# Side-chain swaps in a minibinder against a Micrococcales metallopeptidase family protein

The binder covered a mixed surface of helices, strands and loops on its target, a metallopeptidase family protein from Micrococcales. Charged and polar side chains lay there among leucines, valines, prolines and a tryptophan.

Target sequence: MRSRSAAFDDAVLRAVEVCESRWSVSVADIEIGVEEVPPSDPSSWEDSVPLGRAFPADGRHRARMVLYRLPIQTRAHDRVEREALIEHVVRTQLAGLLGRPLDDEDDL

Starting minibinder, 91 residues: QLPPHSPETLRILMRPLRRLYEFMLREFEDIEKRGDLSEEEKEEEKERIFEAFLDLAEEAIEEYENGEFNAEIYLNGGRRPFGRARGEAEQ

Backbone model:
Amino acid sequence: MRSRSAAFDDAVLRAVEVCESRWSVSVADIEIGVEEVPPSDPSSWEDSVPLGRAFPADGRHRARMVLYRLPIQTRAHDRVEREALIEHVVRTQLAGLLGRPLDDEDDL
Amino acid sequence: QLPPHSPETLRILMRPLRRLYEFMLREFEDIEKRGDLSEEEKEEEKERIFEAFLDLAEEAIEEYENGEFNAEIYLNGGRRPFGRARGEAEQ
């Protein structure tokens, strides 16, 4: 029996694998994490609560991507929507870290 | 490294629960400011957020009760990084 947090983590991992396959890259050098809520400093997200955030490498630390579980679960109405939203967040954050164009109107 | 069920582990559990609760209350305030929602729609959105909060809080409590709560992960505000685990299993 899988926990709910394990199911979330699996969806994140699957989304990462999709990106690696589609872009023919490895993101093993990027740390990927999940947190329950975003930081409590709201000034950096004035219009909307973030679903995830990316942090470029800073010389001492590897690049890092974090998804925020509660905002994602609030936005998604069921499991299918949740997995699609997770995939969208992962793709967007990884694209930013890799220097790929953001906001492609076309699918995938 | 704290034993499960210790008073210190319970105290550490309360930190993420408080962060979840405070985030939810902020969402409630933002929903009340929405001019595009009826009062009924606002209450429906608050209920959805509350249910999501309960889901996450119950999971943390269940991990604590089952002796599976890892206090060190929650001290960092989230779960362990796992992108490297995929790459390290090369052999």

All structures were predicted, and every binding outcome was computed from them rather than measured. Each variant was compared with the parent, the best design up to that point, and all swaps were in the binder. The first parent was the starting design, which could not be placed reliably on the target.

## Variant 1: Arg86→Tyr

Arg86→Tyr had essentially no effect on predicted binding. Neither the parent nor this loop variant had a dependable pose, so there were no contacts to compare. The swap was not kept.

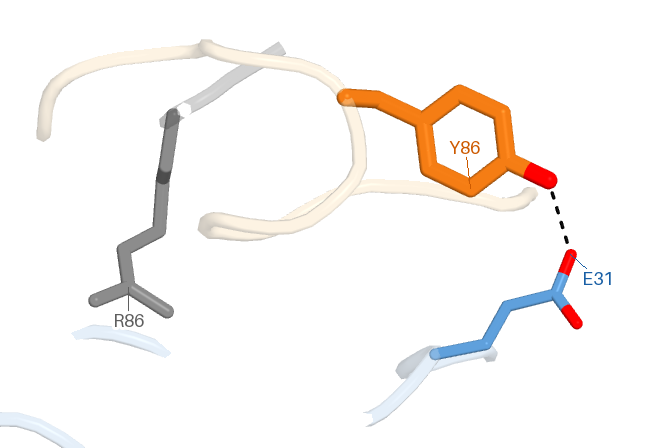
Arg86→Tyr near target Glu31, with the old binder laid onto the new pose, the old side chain gray, the new one orange and the target residue blue. Here and below, any dashes link polar atoms that lie close in one sampled model; the description keeps to bonds found in a majority of the models.

## Variant 2: Asn70→Asp

The binder with Asn70→Asp was expected to bind about as avidly as the parent. The extra negative charge in a loop left its placement uncertain, and the parent stayed.

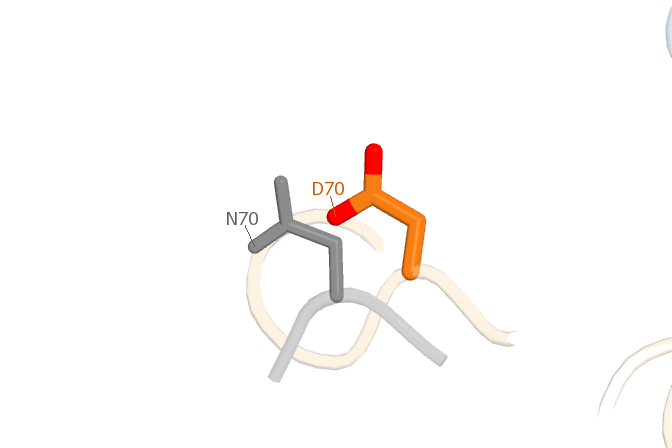
Asn70→Asp, with no target residue near enough to draw.

## Variant 3: Ala52→Met/Leu56→Phe

Modelled binding after Ala52→Met/Leu56→Phe was about the same. Both swaps enlarged side chains on binder helix 2, but no reliable interface emerged and neither was kept.

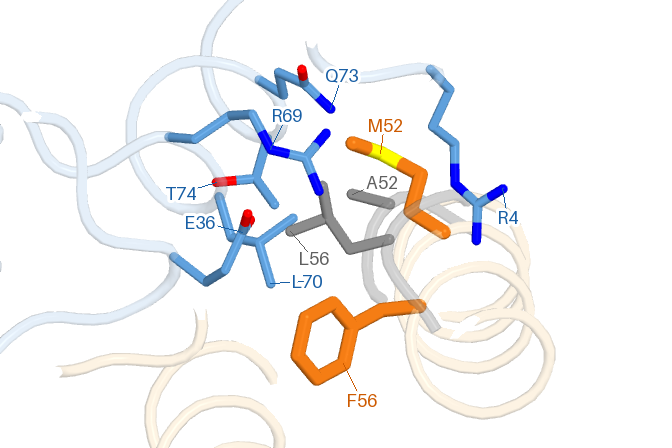
Ala52→Met/Leu56→Phe with target Arg4, Glu36, Arg69, Leu70, Gln73 and Thr74.

## Variant 4: Leu56→Phe

Leu56→Phe alone was predicted to be unfavorable and was dropped. With both poses uncertain, contacts could not explain the decline.

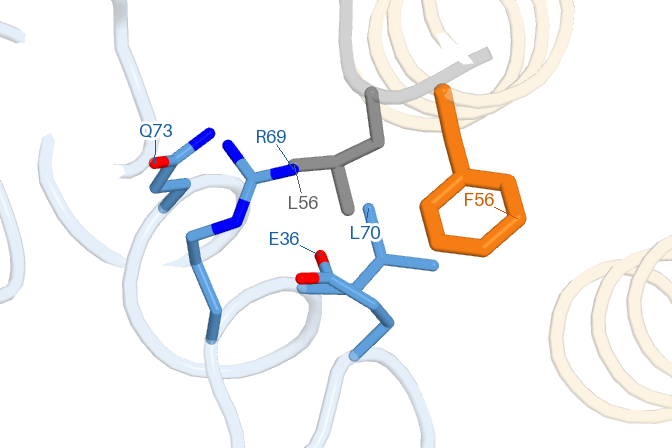
Leu56→Phe with target Glu36, Arg69, Leu70 and Gln73.

## Variant 5: Arg48→His

The binder with Arg48→His was expected to bind far more avidly than the parent. The arginine design had no trustworthy contacts. His48, on helix 2, hydrogen-bonded to the backbone of target Gln73, Thr74 and Ala76 and rested against target Thr74 and His77.

A target helix gave way to a loop here, and helix ends commonly leave backbone carbonyls without partners. The compact histidine ring probably met these groups at a spacing that long, flexible arginine could not easily hold. This variant became the parent.

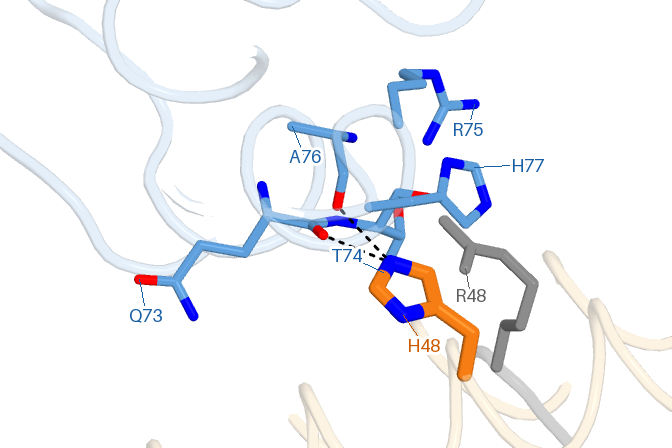
Arg48→His with the target stretch from Gln73 to His77.

## Variant 6: Ala52→Leu/Arg86→Gln

Ala52→Leu/Arg86→Gln was computed to be strongly unfavorable. In the parent, Ala52 sat against target Gln73, while Arg86 lay on target Leu13 and Val16 and formed a salt bridge with target Glu20. The variant no longer docked reliably and was dropped. This pair alone could not show which swap was responsible.

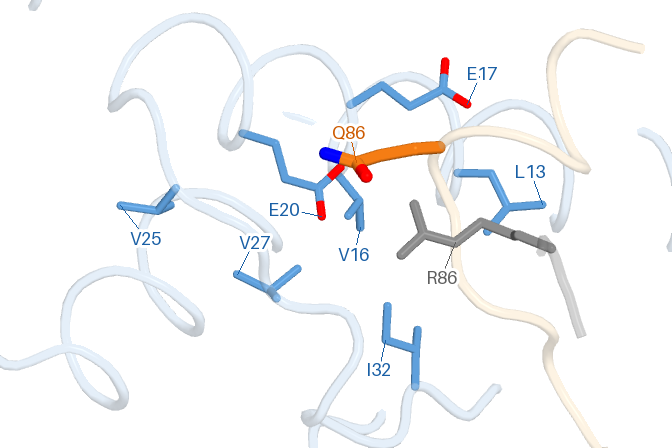
Arg86→Gln, with the variant laid onto the earlier design's pose, near target residues including Leu13, Val16 and Glu20.

## Variant 7: Asp55→Leu

Predicted binding after Asp55→Leu was weaker. Both side chains touched target Arg4 from helix 2. Binder Leu56 gained contact with target Gln73, but binder Glu59 lost its hydrogen bond to target Ser5. An acid plausibly suited the neighboring arginine better than a hydrocarbon did, and Asp55 stayed.

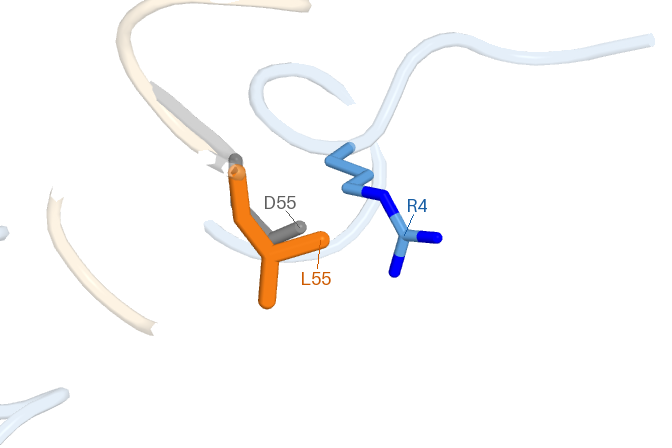
Asp55→Leu beside target Arg4.

## Variant 8: Ala52→Leu

The binder with Ala52→Leu was expected to bind far less avidly than the parent and was dropped. This swap was enough to unsettle the pose without Arg86→Gln. Alanine's methyl group fitted against target Gln73, where leucine probably lacked room. The similarly bulky Met52 had been tried only alongside another swap, in a parent with no settled pose to lose.

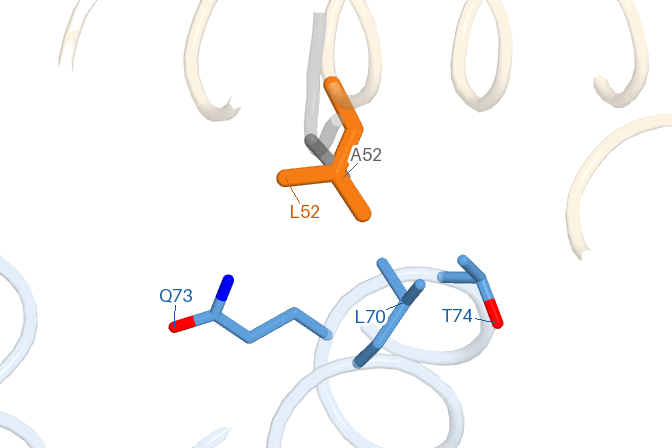
Ala52→Leu with target Leu70, Gln73 and Thr74.

## Variant 9: Gly78→Met

Computed binding after Gly78→Met was about the same. The loop glycine had grazed target Val34 and Glu35, whereas methionine leaned on target Glu36, as binder Leu56 now did too. Binder Arg80 lost its packing against target Val34, and binder Arg86 its salt bridge to target Glu20. Gains and losses may have cancelled, and the parent stayed.

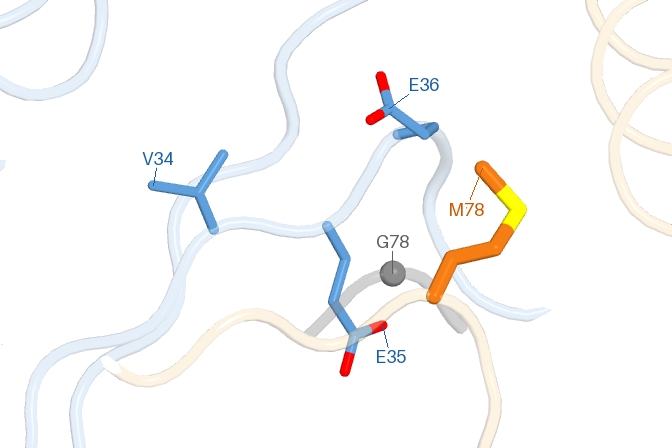
Gly78→Met with target Val34, Glu35 and Glu36.

## Variant 10: Pro16→Leu

Pro16→Leu was favorable for predicted binding. Proline had made no lasting target contact, while leucine reached target Glu36. The salt bridge to target Glu20 also passed from binder Arg86 to Arg84. Beyond the added contact, replacing proline may have steadied helix 1 by supplying a backbone hydrogen-bond donor. This variant became the parent.

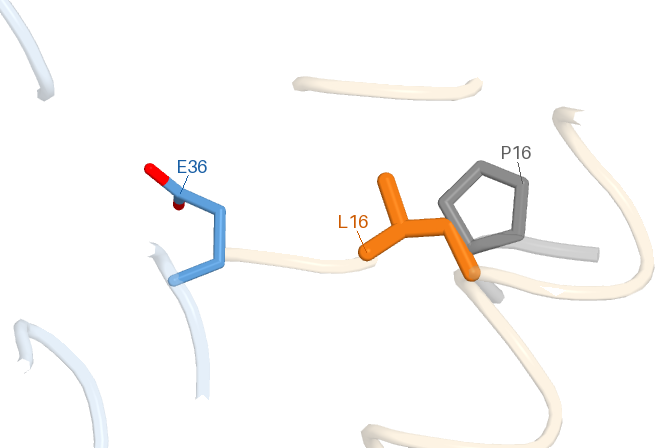
Pro16→Leu beside target Glu36.

## Variant 11: Glu90→Ala

The binder with Glu90→Ala was expected to bind about as avidly as the parent. Neither side chain at this tail position engaged the target consistently. A new salt bridge between binder Arg79 and target Glu31 brought no evident benefit, and the swap was not kept.

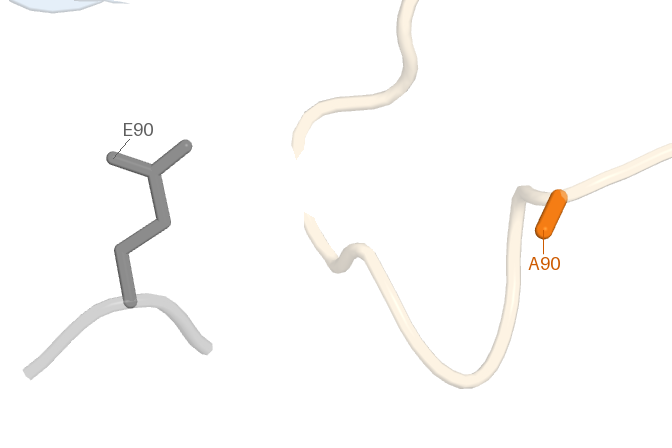
Glu90→Ala, with the old binder laid onto the new pose and no target residue within drawing range.

## Variant 12: Phe23→Val/Arg84→Leu

Modelled binding after Phe23→Val/Arg84→Leu was roughly unchanged. On helix 1, Phe23 had covered target Val37, Pro38, Trp45, Val49, Leu70 and Pro71, and the smaller valine lost the prolines and tryptophan. In the loop, Arg84 had touched target Leu13 and paired with target Glu20, whereas Leu84 met target Ile32.

Binder Leu20 also gained contact with target Leu70, and binder Arg26 and Glu27 with target Val49, perhaps offsetting the losses. Neither swap was kept.

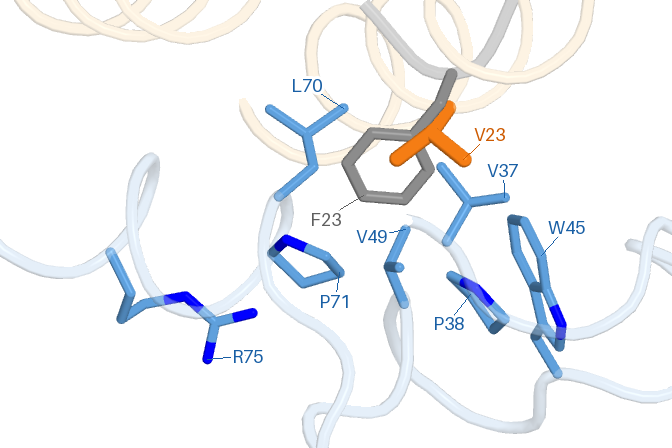
Phe23→Val among target residues including Val37, Pro38, Trp45, Val49, Leu70 and Pro71.

## Variant 13: Leu56→Ser/Arg79→Lys

Leu56→Ser/Arg79→Lys had no appreciable effect on predicted binding. Serine only skimmed target Glu36, Arg69 and Leu70, where leucine had packed. Lysine kept arginine's contact with target Glu35 and still lay near the like-charged target Arg64. Its salt bridge moved from target Glu35 to Glu31, and it added packing against target Gly33 and Val66.

Binder Glu59 gained a hydrogen bond to target Ser3. The exchanges apparently balanced, and the parent stayed.

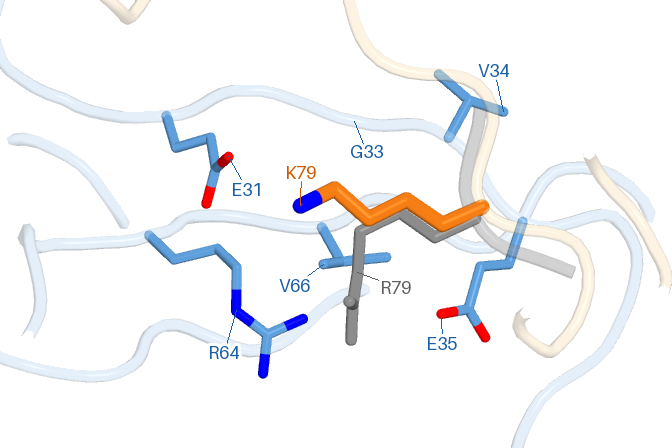
Arg79→Lys with target Glu31, Gly33, Val34, Glu35, Arg64 and Val66.

## Variant 14: Asp55→Glu/Phe82→Ile

The binder with Asp55→Glu/Phe82→Ile was expected to bind more avidly than the parent. Glu55 retained the packing and salt bridge that aspartate made with target Arg4 in this parent. Longer by a methylene, it also formed a salt bridge with target Arg69 and a hydrogen bond to target Gln73.

Like phenylalanine, Ile82 nestled among target Asp9, Val12, Leu13, Ile32 and Val34 and made a backbone hydrogen bond with that Ile32, though it no longer touched target Gly33. Binder Leu16 lost contact with target Glu36, and binder Glu62 lost its salt bridge to target Arg4. Glutamate's reach offered one possible explanation, but neither swap was tested alone. Both were carried forward.

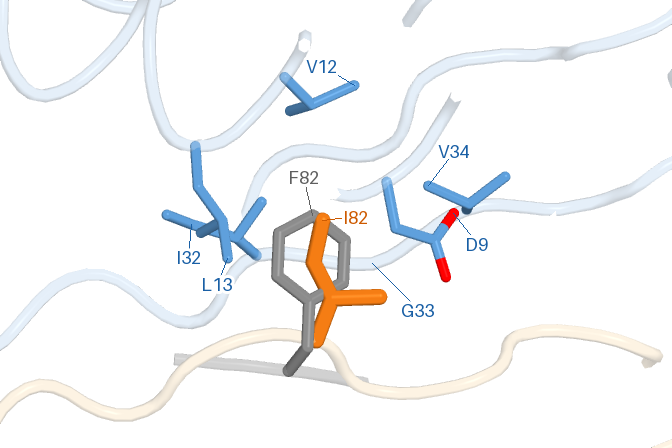
Phe82→Ile with target Asp9, Val12, Leu13, Ile32, Gly33 and Val34.

## Variant 15: Leu20→Gly

Predicted binding after Leu20→Gly was weaker. Leucine had only brushed target Glu36, Val37 and Leu70, and glycine stayed marginally in touch with the latter two. Binder Arg19 gained a hydrogen bond to the backbone of target Val37, but binder Phe23, Glu55 and Leu56 lost contacts with target Val37, Gln73 and Arg69, respectively. Flexible glycine may have loosened helix 1 and shifted its neighbors. Leu20 stayed.

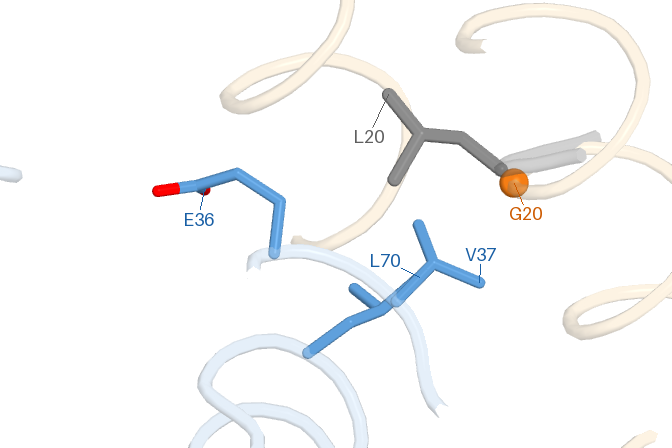
Leu20→Gly with target Glu36, Val37 and Leu70.

## Variant 16: Leu20→Pro/Tyr74→Arg

Leu20→Pro/Tyr74→Arg was predicted to be strongly unfavorable. Both positions had been only in light contact. Pro20 now pressed against target Val37, and Arg74, on binder helix 3, formed a salt bridge with target Glu36.

However, binder Glu27 lost its hydrogen bond to target Thr74 and its salt bridge to target Arg75, and binder Ala52 left target Gln73. Distortion of helix 1 by proline would fit the glycine result, though the two swaps were not separated. Both were dropped.

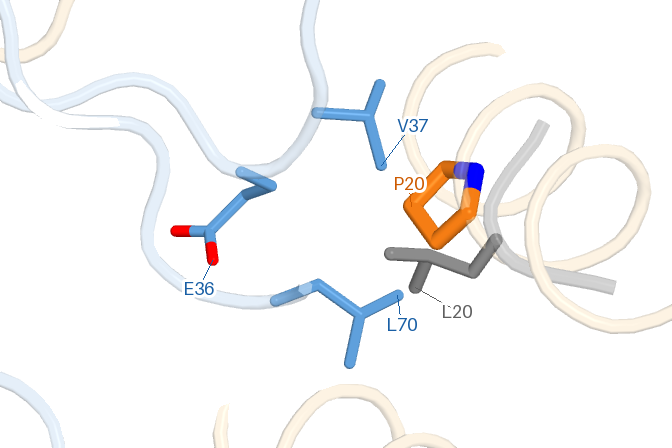
Leu20→Pro with target Glu36, Val37 and Leu70.

## The final design

Variant 14 ranked best overall, carrying Pro16→Leu/Arg48→His/Asp55→Glu/Phe82→Ile. Its predicted binding was far better than that of the start, and its interface was modelled with confidence.

Final sequence: QLPPHSPETLRILMRLLRRLYEFMLREFEDIEKRGDLSEEEKEEEKEHIFEAFLELAEEAIEEYENGEFNAEIYLNGGRRPIGRARGEAEQ

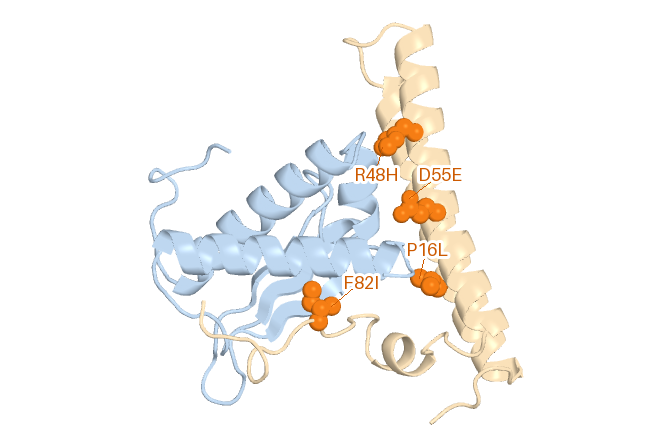
The whole final complex, with the target pale blue, the binder pale orange and side chains that differ from the start as orange spheres.

## What this target wanted from a binder

The predictions most clearly favored histidine at binder position 48, bonding to the backbone around target Gln73 to Ala76, with a small alanine nearby at 52. They also favored an acid at 55 facing target Arg4, and leucine over proline at 16. Glu55 did best in combination with Ile82, which sat in the largely hydrophobic patch around target Val12, Leu13 and Ile32.

Other parts of the modelled interface were not tested singly. Binder Phe23 covered the nonpolar patch around target Trp45, although valine was tolerated in a paired swap. Binder Glu27, Glu45 and Glu59 met target Arg75, His77 and Arg69, respectively. Binder Arg79 and Arg80 supplied positive charge to target Asp9, Glu35 and Glu36, while the backbones of binder Arg80 and Ile82 paired with the target strand at Val34 and Ile32.

The predictions argued against arginine at binder position 48, leucine at 52 or 55, and glycine or probably proline at 20, even though Leu20 itself scarcely reached the target.